The target is a BRO-N domain-containing protein from Bacillaceae, with the sequence: MYGEIAELTVLFYGGTAIRSAVTSRGELYLLASDFGKDILGLSNPGHLLSNLEPGFKKKVKLSFEEHLNPQNYVLVNRYGVMSMLFRAKQPRVSRKDFLDWFLQTEKESTLHKRVPSSSFY

The starting binder is a 66-residue miniprotein, with the sequence: MDVEDLTYEELKALFTERFEFLEDAMQRATDSGSEELDRVVDRLIETFFREDPELIEEYFRRYAEQ

In silico complex, binder last:
Amino acid sequence: MYGEIAELTVLFYGGTAIRSAVTSRGELYLLASDFGKDILGLSNPGHLLSNLEPGFKKKVKLSFEEHLNPQNYVLVNRYGVMSMLFRAKQPRVSRKDFLDWFLQTEKESTLHKRVPSSSFY
Amino acid sequence: MDVEDLTYEELKALFTERFEFLEDAMQRATDSGSEELDRVVDRLIETFFREDPELIEEYFRRYAEQ
Repeated sequence: MYGEIAELTVLFYGGTAIRSAVTSRGELYLLASDFGKDILGLSNPGHLLSNLEPGFKKKVKLSFEEHLNPQNYVLVNRYGVMSMLFRAKQPRVSRKDFLDWFLQTEKESTLHKRVPSSSFY
Repeated sequence: MDVEDLTYEELKALFTERFEFLEDAMQRATDSGSEELDRVVDRLIETFFREDPELIEEYFRRYAEQ
């Protein structure tokens, strides 16, 4: 079980922006389209996403900009990130370096969520 | 041997070895241009997720503890 989405953010890998979310349990999710297109270089990641295990992704209705209506997005967790890294045949990044960056970034998000003053969403 | 009994450095080395094995297999399949090799590699990747879920899960868990 994963927590509810608690925070929306934009992360950067090597200057490339990736829209992201963190759950109330500190779990990091990446917007699958940003990850697939801008990091992995896929022109249309939709086929990979449709074949991804259900537990590796989360379909959510979100607004990344306050003035826009919520839209449907696919987010991917640590397992989805690793799976997509191996399904892209010629990614533009080192797979292991990106995975390690993801895990470190998630770890840092988890440490922030341990602050006693909880803000349930 | 249970992955939980490994030190973090042993666990990281094992995970890295399996990760690099898959990457090498993918590169060889790509270089060959063979659809048959691509299918073999896809099965190896699927097997990694199915046969070593404990390795993957333990590496992820212990990474957060570092």

The site on the target is mostly helical. Met82 and Phe86 lie at the middle of a hydrophobic surface that extends to Phe56, Tyr79, Leu99 and Leu103. Around it runs a largely basic rim, including Arg78, Arg87, Arg95, Lys96 and the loop residue Lys89. The binder lays two helices against this surface.

All structures and outcomes here are computed predictions, with no affinity measurements behind them. Each variant is made from the best design so far, called the parent, and its edits are carried forward only if it improves on that parent. Residues numbered above 66 belong to the target, as does Phe56; all others named are the binder's.

The first variant has valine in place of Phe48, tyrosine in place of Glu57 and tryptophan in place of Tyr63. In the parent, Phe48 rests on the target's Met82, Glu57 grazes Tyr79, and Tyr63 lies against Leu103 and Gln104 while hydrogen bonding to the Asp100 backbone. These edits yield a far looser predicted binder. No reliable pose emerges, so the new contacts are unknown. Shrinking one aromatic side chain and reshaping another may spoil the fit, but no single edit can be blamed.

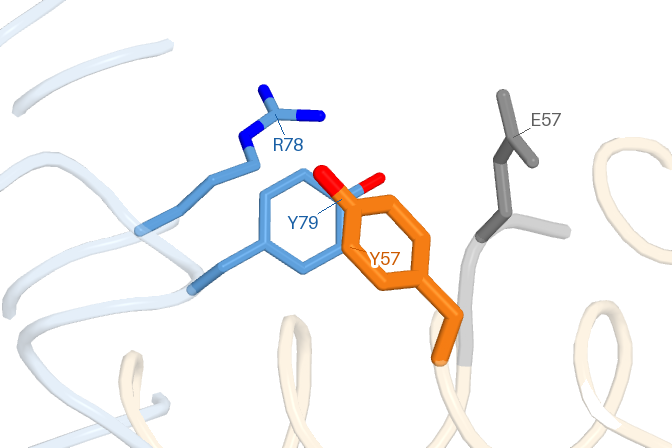
Tyrosine (orange) in place of Glu57 (gray), laid onto the parent's pose near the target's Arg78 and Tyr79 (blue). Each close-up shows one of several predicted models, with close polar atoms joined by dashes; the text follows the consensus of the predictions, so the two can differ.

The next variant has tyrosine in place of Phe49, whose ring meets the target's Phe56, Met82 and Ser83. The modelled interface is less stable. Tyr49 hydrogen bonds to the backbone of Met82 and Ser83 but loses touch with Phe56. In this setting, the new bonds may not repay the lost packing and the cost of taking a hydroxyl out of water.

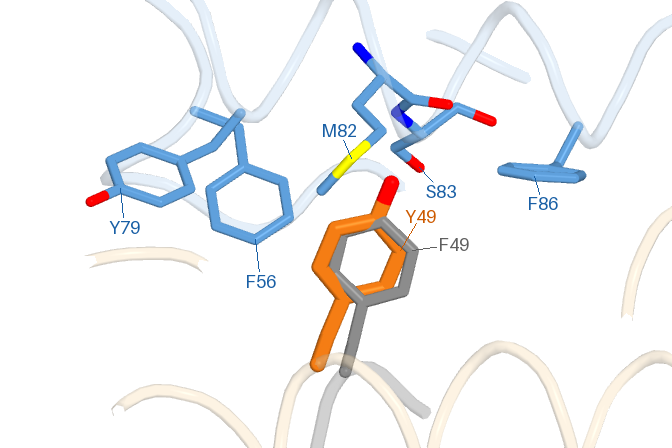
Tyrosine in place of Phe49, with the target's Phe56, Tyr79, Met82, Ser83 and Phe86.

Isoleucine in place of Leu22 comes with tyrosine in place of Ile56 and leucine in place of Phe60. Leu22 touches the target's Phe86, Ile56 touches Tyr79 and Met82, and Phe60 spans Arg78, Tyr79, Met82, Leu99 and Leu103. Predicted recognition of the target is far poorer than in the parent. Ile22 and Tyr56 keep the old partners, whereas Leu60 reaches only Arg78 and Leu103. Loss of the broad ring at position 60 is a likely cause, though it is not tested alone.

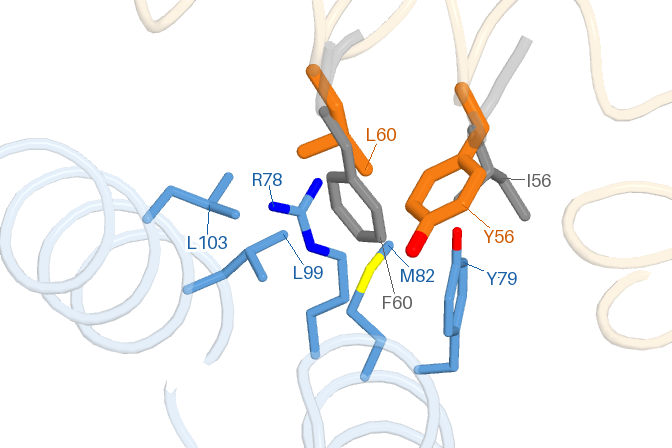
Leucine in place of Phe60 and tyrosine in place of Ile56, with the target's Arg78, Tyr79, Met82, Leu99 and Leu103.

Another variant combines arginine in place of Met26, asparagine in place of Asp42 and tyrosine in place of Phe49. Met26 lies against the target's Phe86, Lys89 and Arg95, Asp42 forms a salt bridge with Lys89, and Phe49 meets Phe56, Met82 and Ser83. Relative to the parent, the edits make the predicted interaction stronger, and all three are carried forward.

Arg26 hydrogen bonds to the Phe86 backbone. Asn42 only brushes Arg87, but the binder's Asp38 takes over the bridge to Lys89, and Glu46 pairs with Arg87. Tyr49 now keeps Phe56 while bonding to the backbone of Tyr79 and Ser83. The tyrosine may sit better among its new neighbors, or the other edits may outweigh its cost.

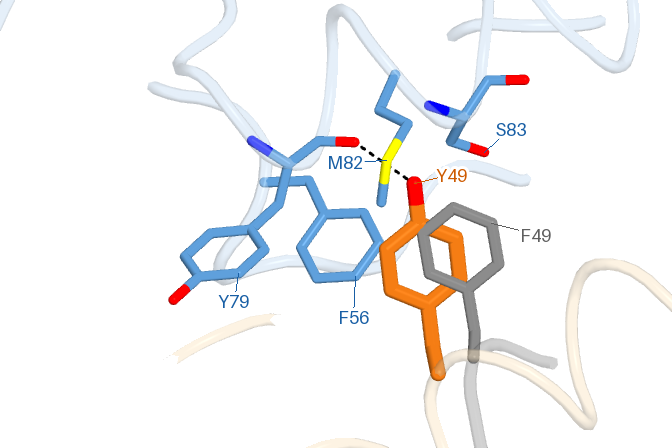
Tyrosine in place of Phe49, with the target's Phe56, Tyr79, Met82 and Ser83.

The new parent receives phenylalanine in place of Glu23, tyrosine in place of Asp38 and threonine in place of Ile45. The two acids pair with the target's Arg95 and Lys89 respectively, and Ile45 rests on Phe86 and Arg87. The variant loses heavily on predicted affinity. Phe23 finds Leu85, Phe86 and Arg95, Tyr38 bonds to the Arg87 backbone, and Thr45 keeps only Phe86. The added rings probably cannot make up for the lost salt bridges and a more polar residue beside Phe86.

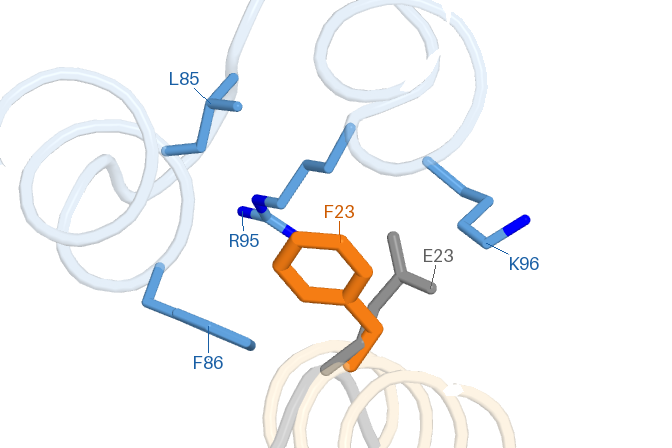
Phenylalanine in place of Glu23, with the target's Leu85, Phe86, Arg95 and Lys96.

Next come lysine in place of Phe19, glutamine in place of Thr30 and methionine in place of Ile56. Phe19 nestles among the target's Met82, Phe86, Arg95, Lys96 and Leu99. Thr30 skims Lys89 and Gln90, and Ile56 touches Tyr79 and Met82. The edits are predicted to yield a much looser binder, and no dependable pose is found. Lys19 is the natural suspect, since it would put a positive charge on a hydrophobic patch flanked by basic residues.

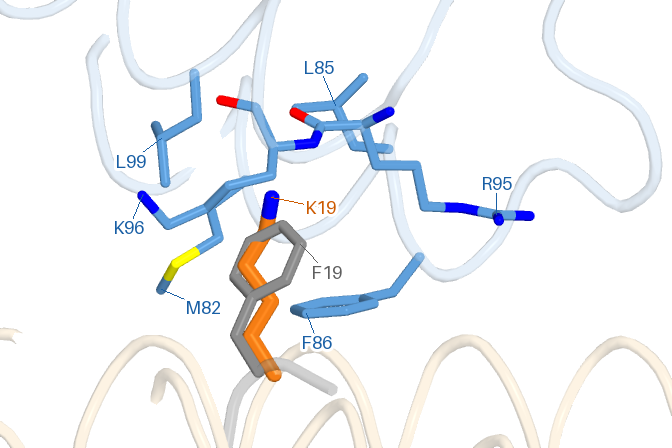
Lysine in place of Phe19, laid onto the parent's pose near the target's Met82, Phe86, Arg95, Lys96 and Leu99.

A single edit puts asparagine in place of Glu46, the salt bridge partner of the target's Arg87. The computed interface is more stable, and this variant becomes the parent. Asn46 holds Arg87 through a hydrogen bond, and the binder's Phe48 gains contact with Phe86. An exposed salt bridge often earns little once desolvation is paid for, so a shorter, neutral partner may serve as well while letting nearby groups settle.

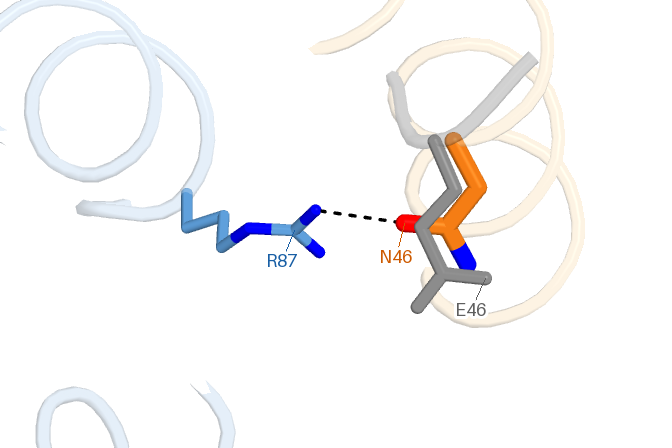
Asparagine in place of Glu46, with the target's Arg87.

Glutamate in place of Thr16 is joined by methionine in place of Ile45 and leucine in place of Tyr63. Thr16 just reaches the target's Lys96, Ile45 covers Phe86 and Arg87, and Tyr63 engages Asp100, Leu103 and Gln104. Modelled recognition is far poorer than in the parent. Glu16 gains a salt bridge to Lys96 and Met45 keeps the old partners, but Leu63 retains only Leu103. Losing the tyrosine's ring and its bond to the Asp100 backbone plausibly outweighs the new ion pair.

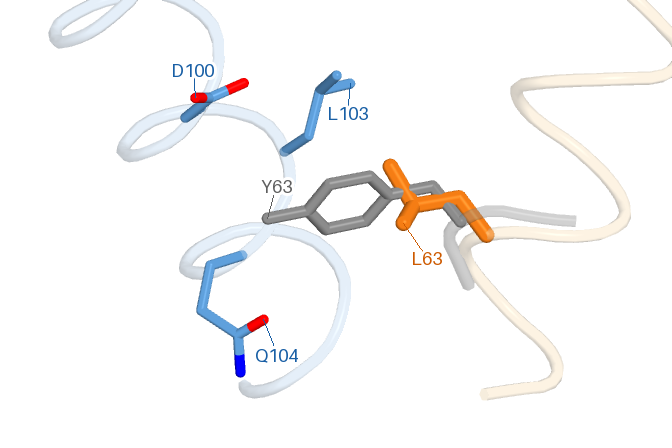
Leucine in place of Tyr63, with the target's Asp100, Leu103 and Gln104.

The next variant carries tryptophan in place of Ile45 and methionine in place of both Asn46 and Ile56. In the parent, Ile45 touches the target's Phe86 and Arg87, Asn46 bonds to Arg87, and Ile56 meets Tyr79 and Met82. The edits make the predicted interaction far weaker. Trp45 lies on Met82, Ser83 and Phe86, Met46 finds no lasting partner, and Met56 keeps the old contacts. Tyr49 loses its hold on Tyr79 and Met82, which suggests that the bulky indole crowds it.

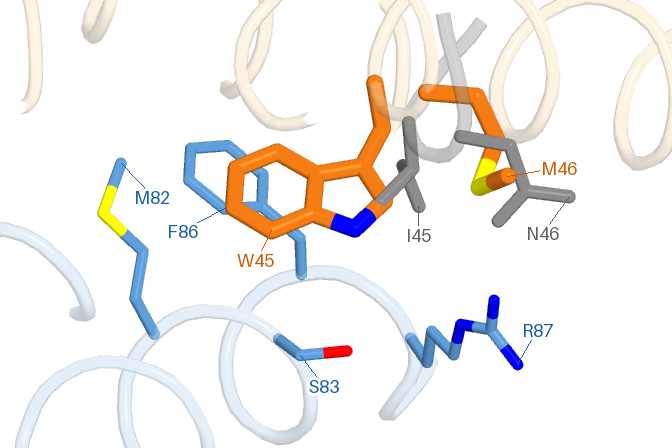
Tryptophan in place of Ile45 and methionine in place of Asn46, with the target's Met82, Ser83, Phe86 and Arg87.

Tyrosine in place of Thr16 is tried with glutamine in place of Glu23 and asparagine in place of Tyr59. Glu23 bridges to the target's Arg95, while Thr16 grazes Lys96 and Tyr59 lightly touches Lys96, Asp100 and Leu103. The variant loses by a wide margin on computed affinity. Tyr16 leans on Lys96 and bonds to Asp100, Gln23 hydrogen bonds to Arg95, and Asn59 has no steady partner. The cost may lie in the missing charge or in looser central packing, as Phe19 and Phe48 both leave Met82.

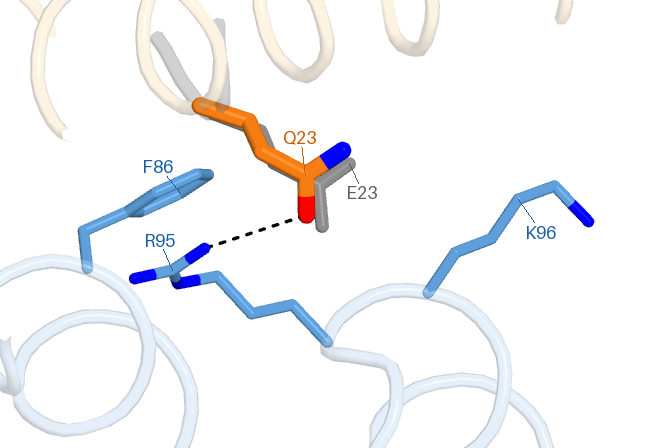
Glutamine in place of Glu23, with the target's Phe86, Arg95 and Lys96.

Another variant has tryptophan in place of Phe15, asparagine in place of Arg26 and tyrosine in place of Phe60. Phe15 sits on the target's Met82 and Leu99, Arg26 bonds to the Phe86 backbone, and Phe60 spans Arg78, Tyr79, Met82 and Leu103. The result is expected to be a far looser binder. The pose shifts, leaving Trp15 with glancing contacts, Asn26 against Phe86 without the hydrogen bond, and Tyr60 on Leu103 alone. The enlarged rings may not fit the original arrangement.

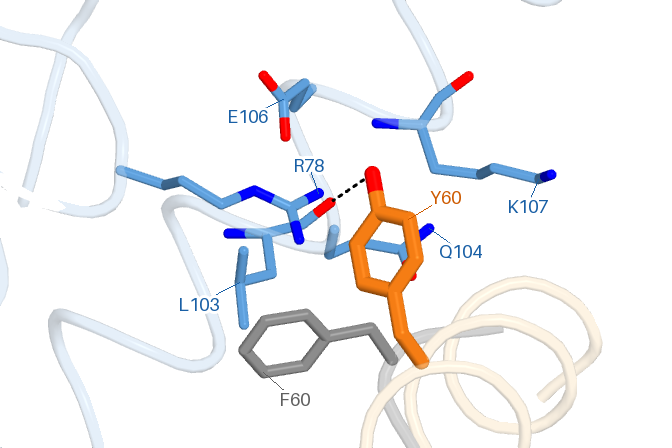
Tyrosine in place of Phe60, with the parent laid onto the variant's pose near the target's Arg78, Leu103, Gln104, Glu106 and Lys107.

Aspartate in place of Glu20 changes a residue that has no persistent contact with the target. The modelled interface is about as stable as before, so the parent stays. Asp20 forms a salt bridge with Lys96, while Phe19 slips from Met82 and Phe48 from Phe86. These changes may cancel, or each may be worth little.

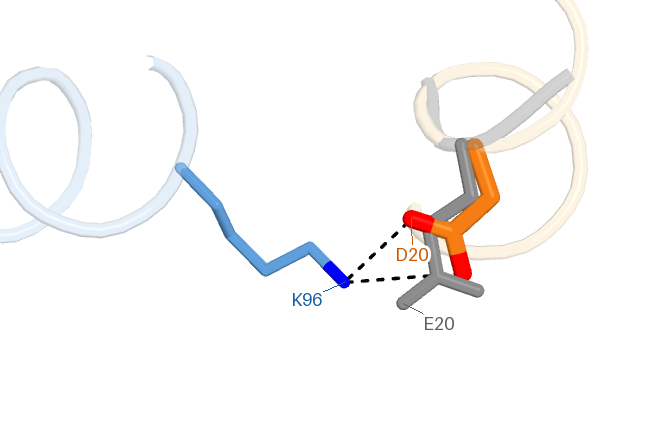
Aspartate in place of Glu20, with the target's Lys96.

Glutamate in place of Arg26 comes with serine in place of Asp38 and valine in place of Tyr63. The old residues engage, in turn, the target's Phe86 backbone, the charge of Lys89 and the Asp100 backbone. Predicted recognition is much poorer than in the parent. All these polar links vanish: Glu26 scarcely meets the target, Ser38 has no steady partner, and Val63 touches only Leu103. New hydrogen bonds from Thr16 and Tyr59 to Lys96 apparently do not compensate.

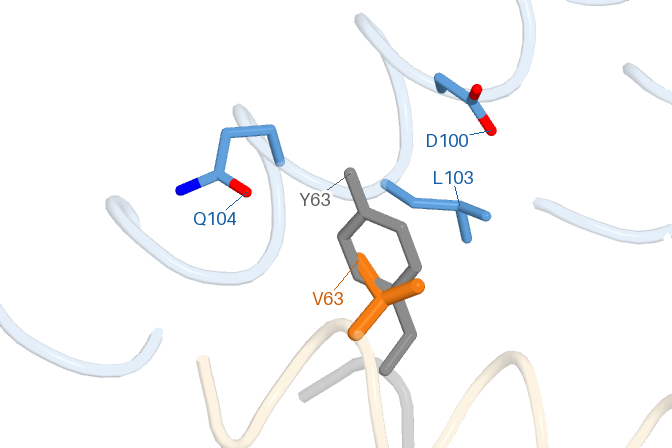
Valine in place of Tyr63, with the target's Asp100, Leu103 and Gln104.

Alanine in place of Arg26 shortens a side chain that bonds to the target's Phe86 backbone and lies along Arg87. The edit makes the computed interaction weaker. Ala26 only brushes Phe86 and Arg95, although Asn42 picks up a hydrogen bond to Arg87. Arginine seems useful here despite the basic surroundings, probably because it is long enough to reach a backbone carbonyl.

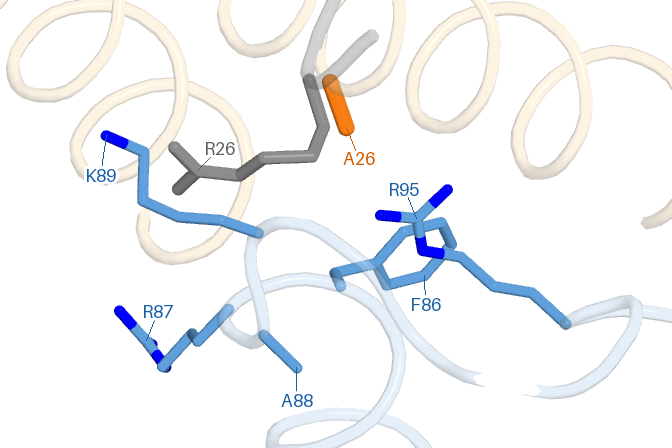
Alanine in place of Arg26, with the target's Phe86, Arg87, Ala88, Lys89 and Arg95.

Histidine in place of Thr16 alters a position at the edge of the target's Lys96. The variant roughly ties with the parent on predicted affinity and is not kept. His16 rests more fully against Lys96, but extra contact with this flexible side chain appears to add little.

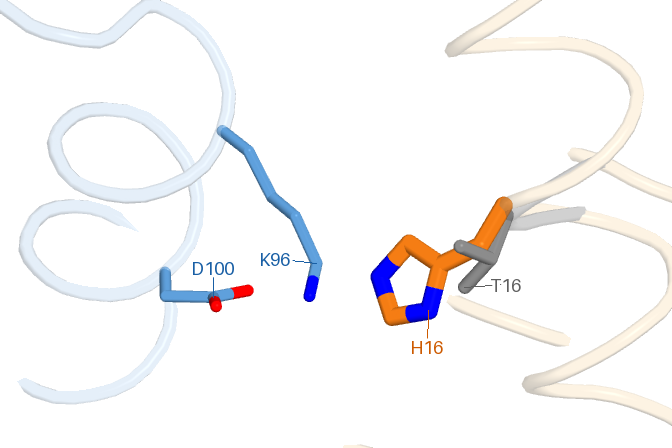
Histidine in place of Thr16, with the target's Lys96 and Asp100.

Tryptophan in place of Phe15 is then tried alone, where the parent's ring touches the target's Met82 and Leu99. The edit yields a far looser predicted binder. Trp15 keeps both partners, but Phe19 loses Met82, Phe48 loses Phe86 and Tyr49 no longer packs against Tyr79. The larger ring may wedge the surfaces apart. Some of the same losses accompany the harmless Asp20 edit, however, so the contacts do not fully explain the size of the drop.

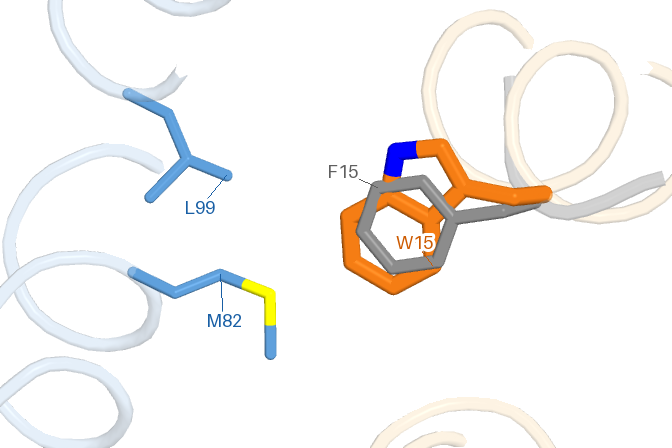
Tryptophan in place of Phe15, with the target's Met82 and Leu99.

The best design overall has arginine in place of Met26, asparagine in place of both Asp42 and Glu46, and tyrosine in place of Phe49. It is predicted to bind far better than the starting design, through a confidently modelled interface. Its sequence is: MDVEDLTYEELKALFTERFEFLEDARQRATDSGSEELDRVVNRLINTFYREDPELIEEYFRRYAEQ

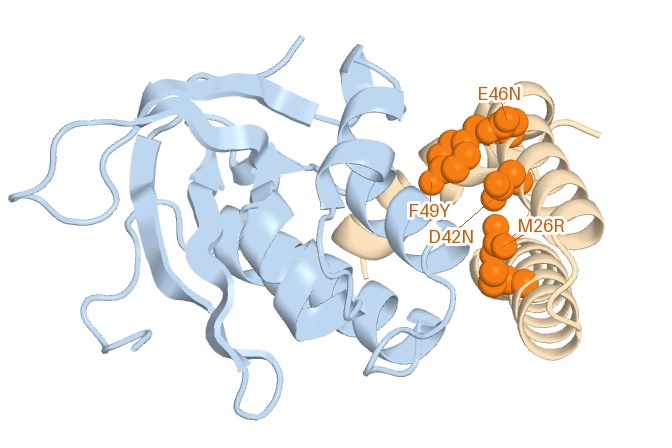
The final complex, with the target in pale blue, the binder in pale orange and the side chains that differ from the start as orange spheres.

The predictions favor a binder that covers the target's Met82, Phe86 and their hydrophobic neighbors with closely sized side chains: phenylalanine at 15, 19, 48 and 60, supported by Leu22, Ile45 and Ile56. Around this core, they favor side chains that hydrogen bond to the target's backbone, namely Arg26, Tyr63 and Tyr49, the last only in company with the edits at 26 and 42. On the basic rim, the preferred design sets Glu23 against Arg95, Asp38 against Lys89 and the neutral Asn46 against Arg87, while added contacts with Lys96 bring no evident gain.

The clearest things to avoid are tryptophan at 15 and trimming Arg26 to alanine. Variants with several edits also argue, less directly, against a charge at 19, small aliphatic residues at 48, 60 or 63, great bulk at 45, and removal of the acids facing Arg95 and Lys89.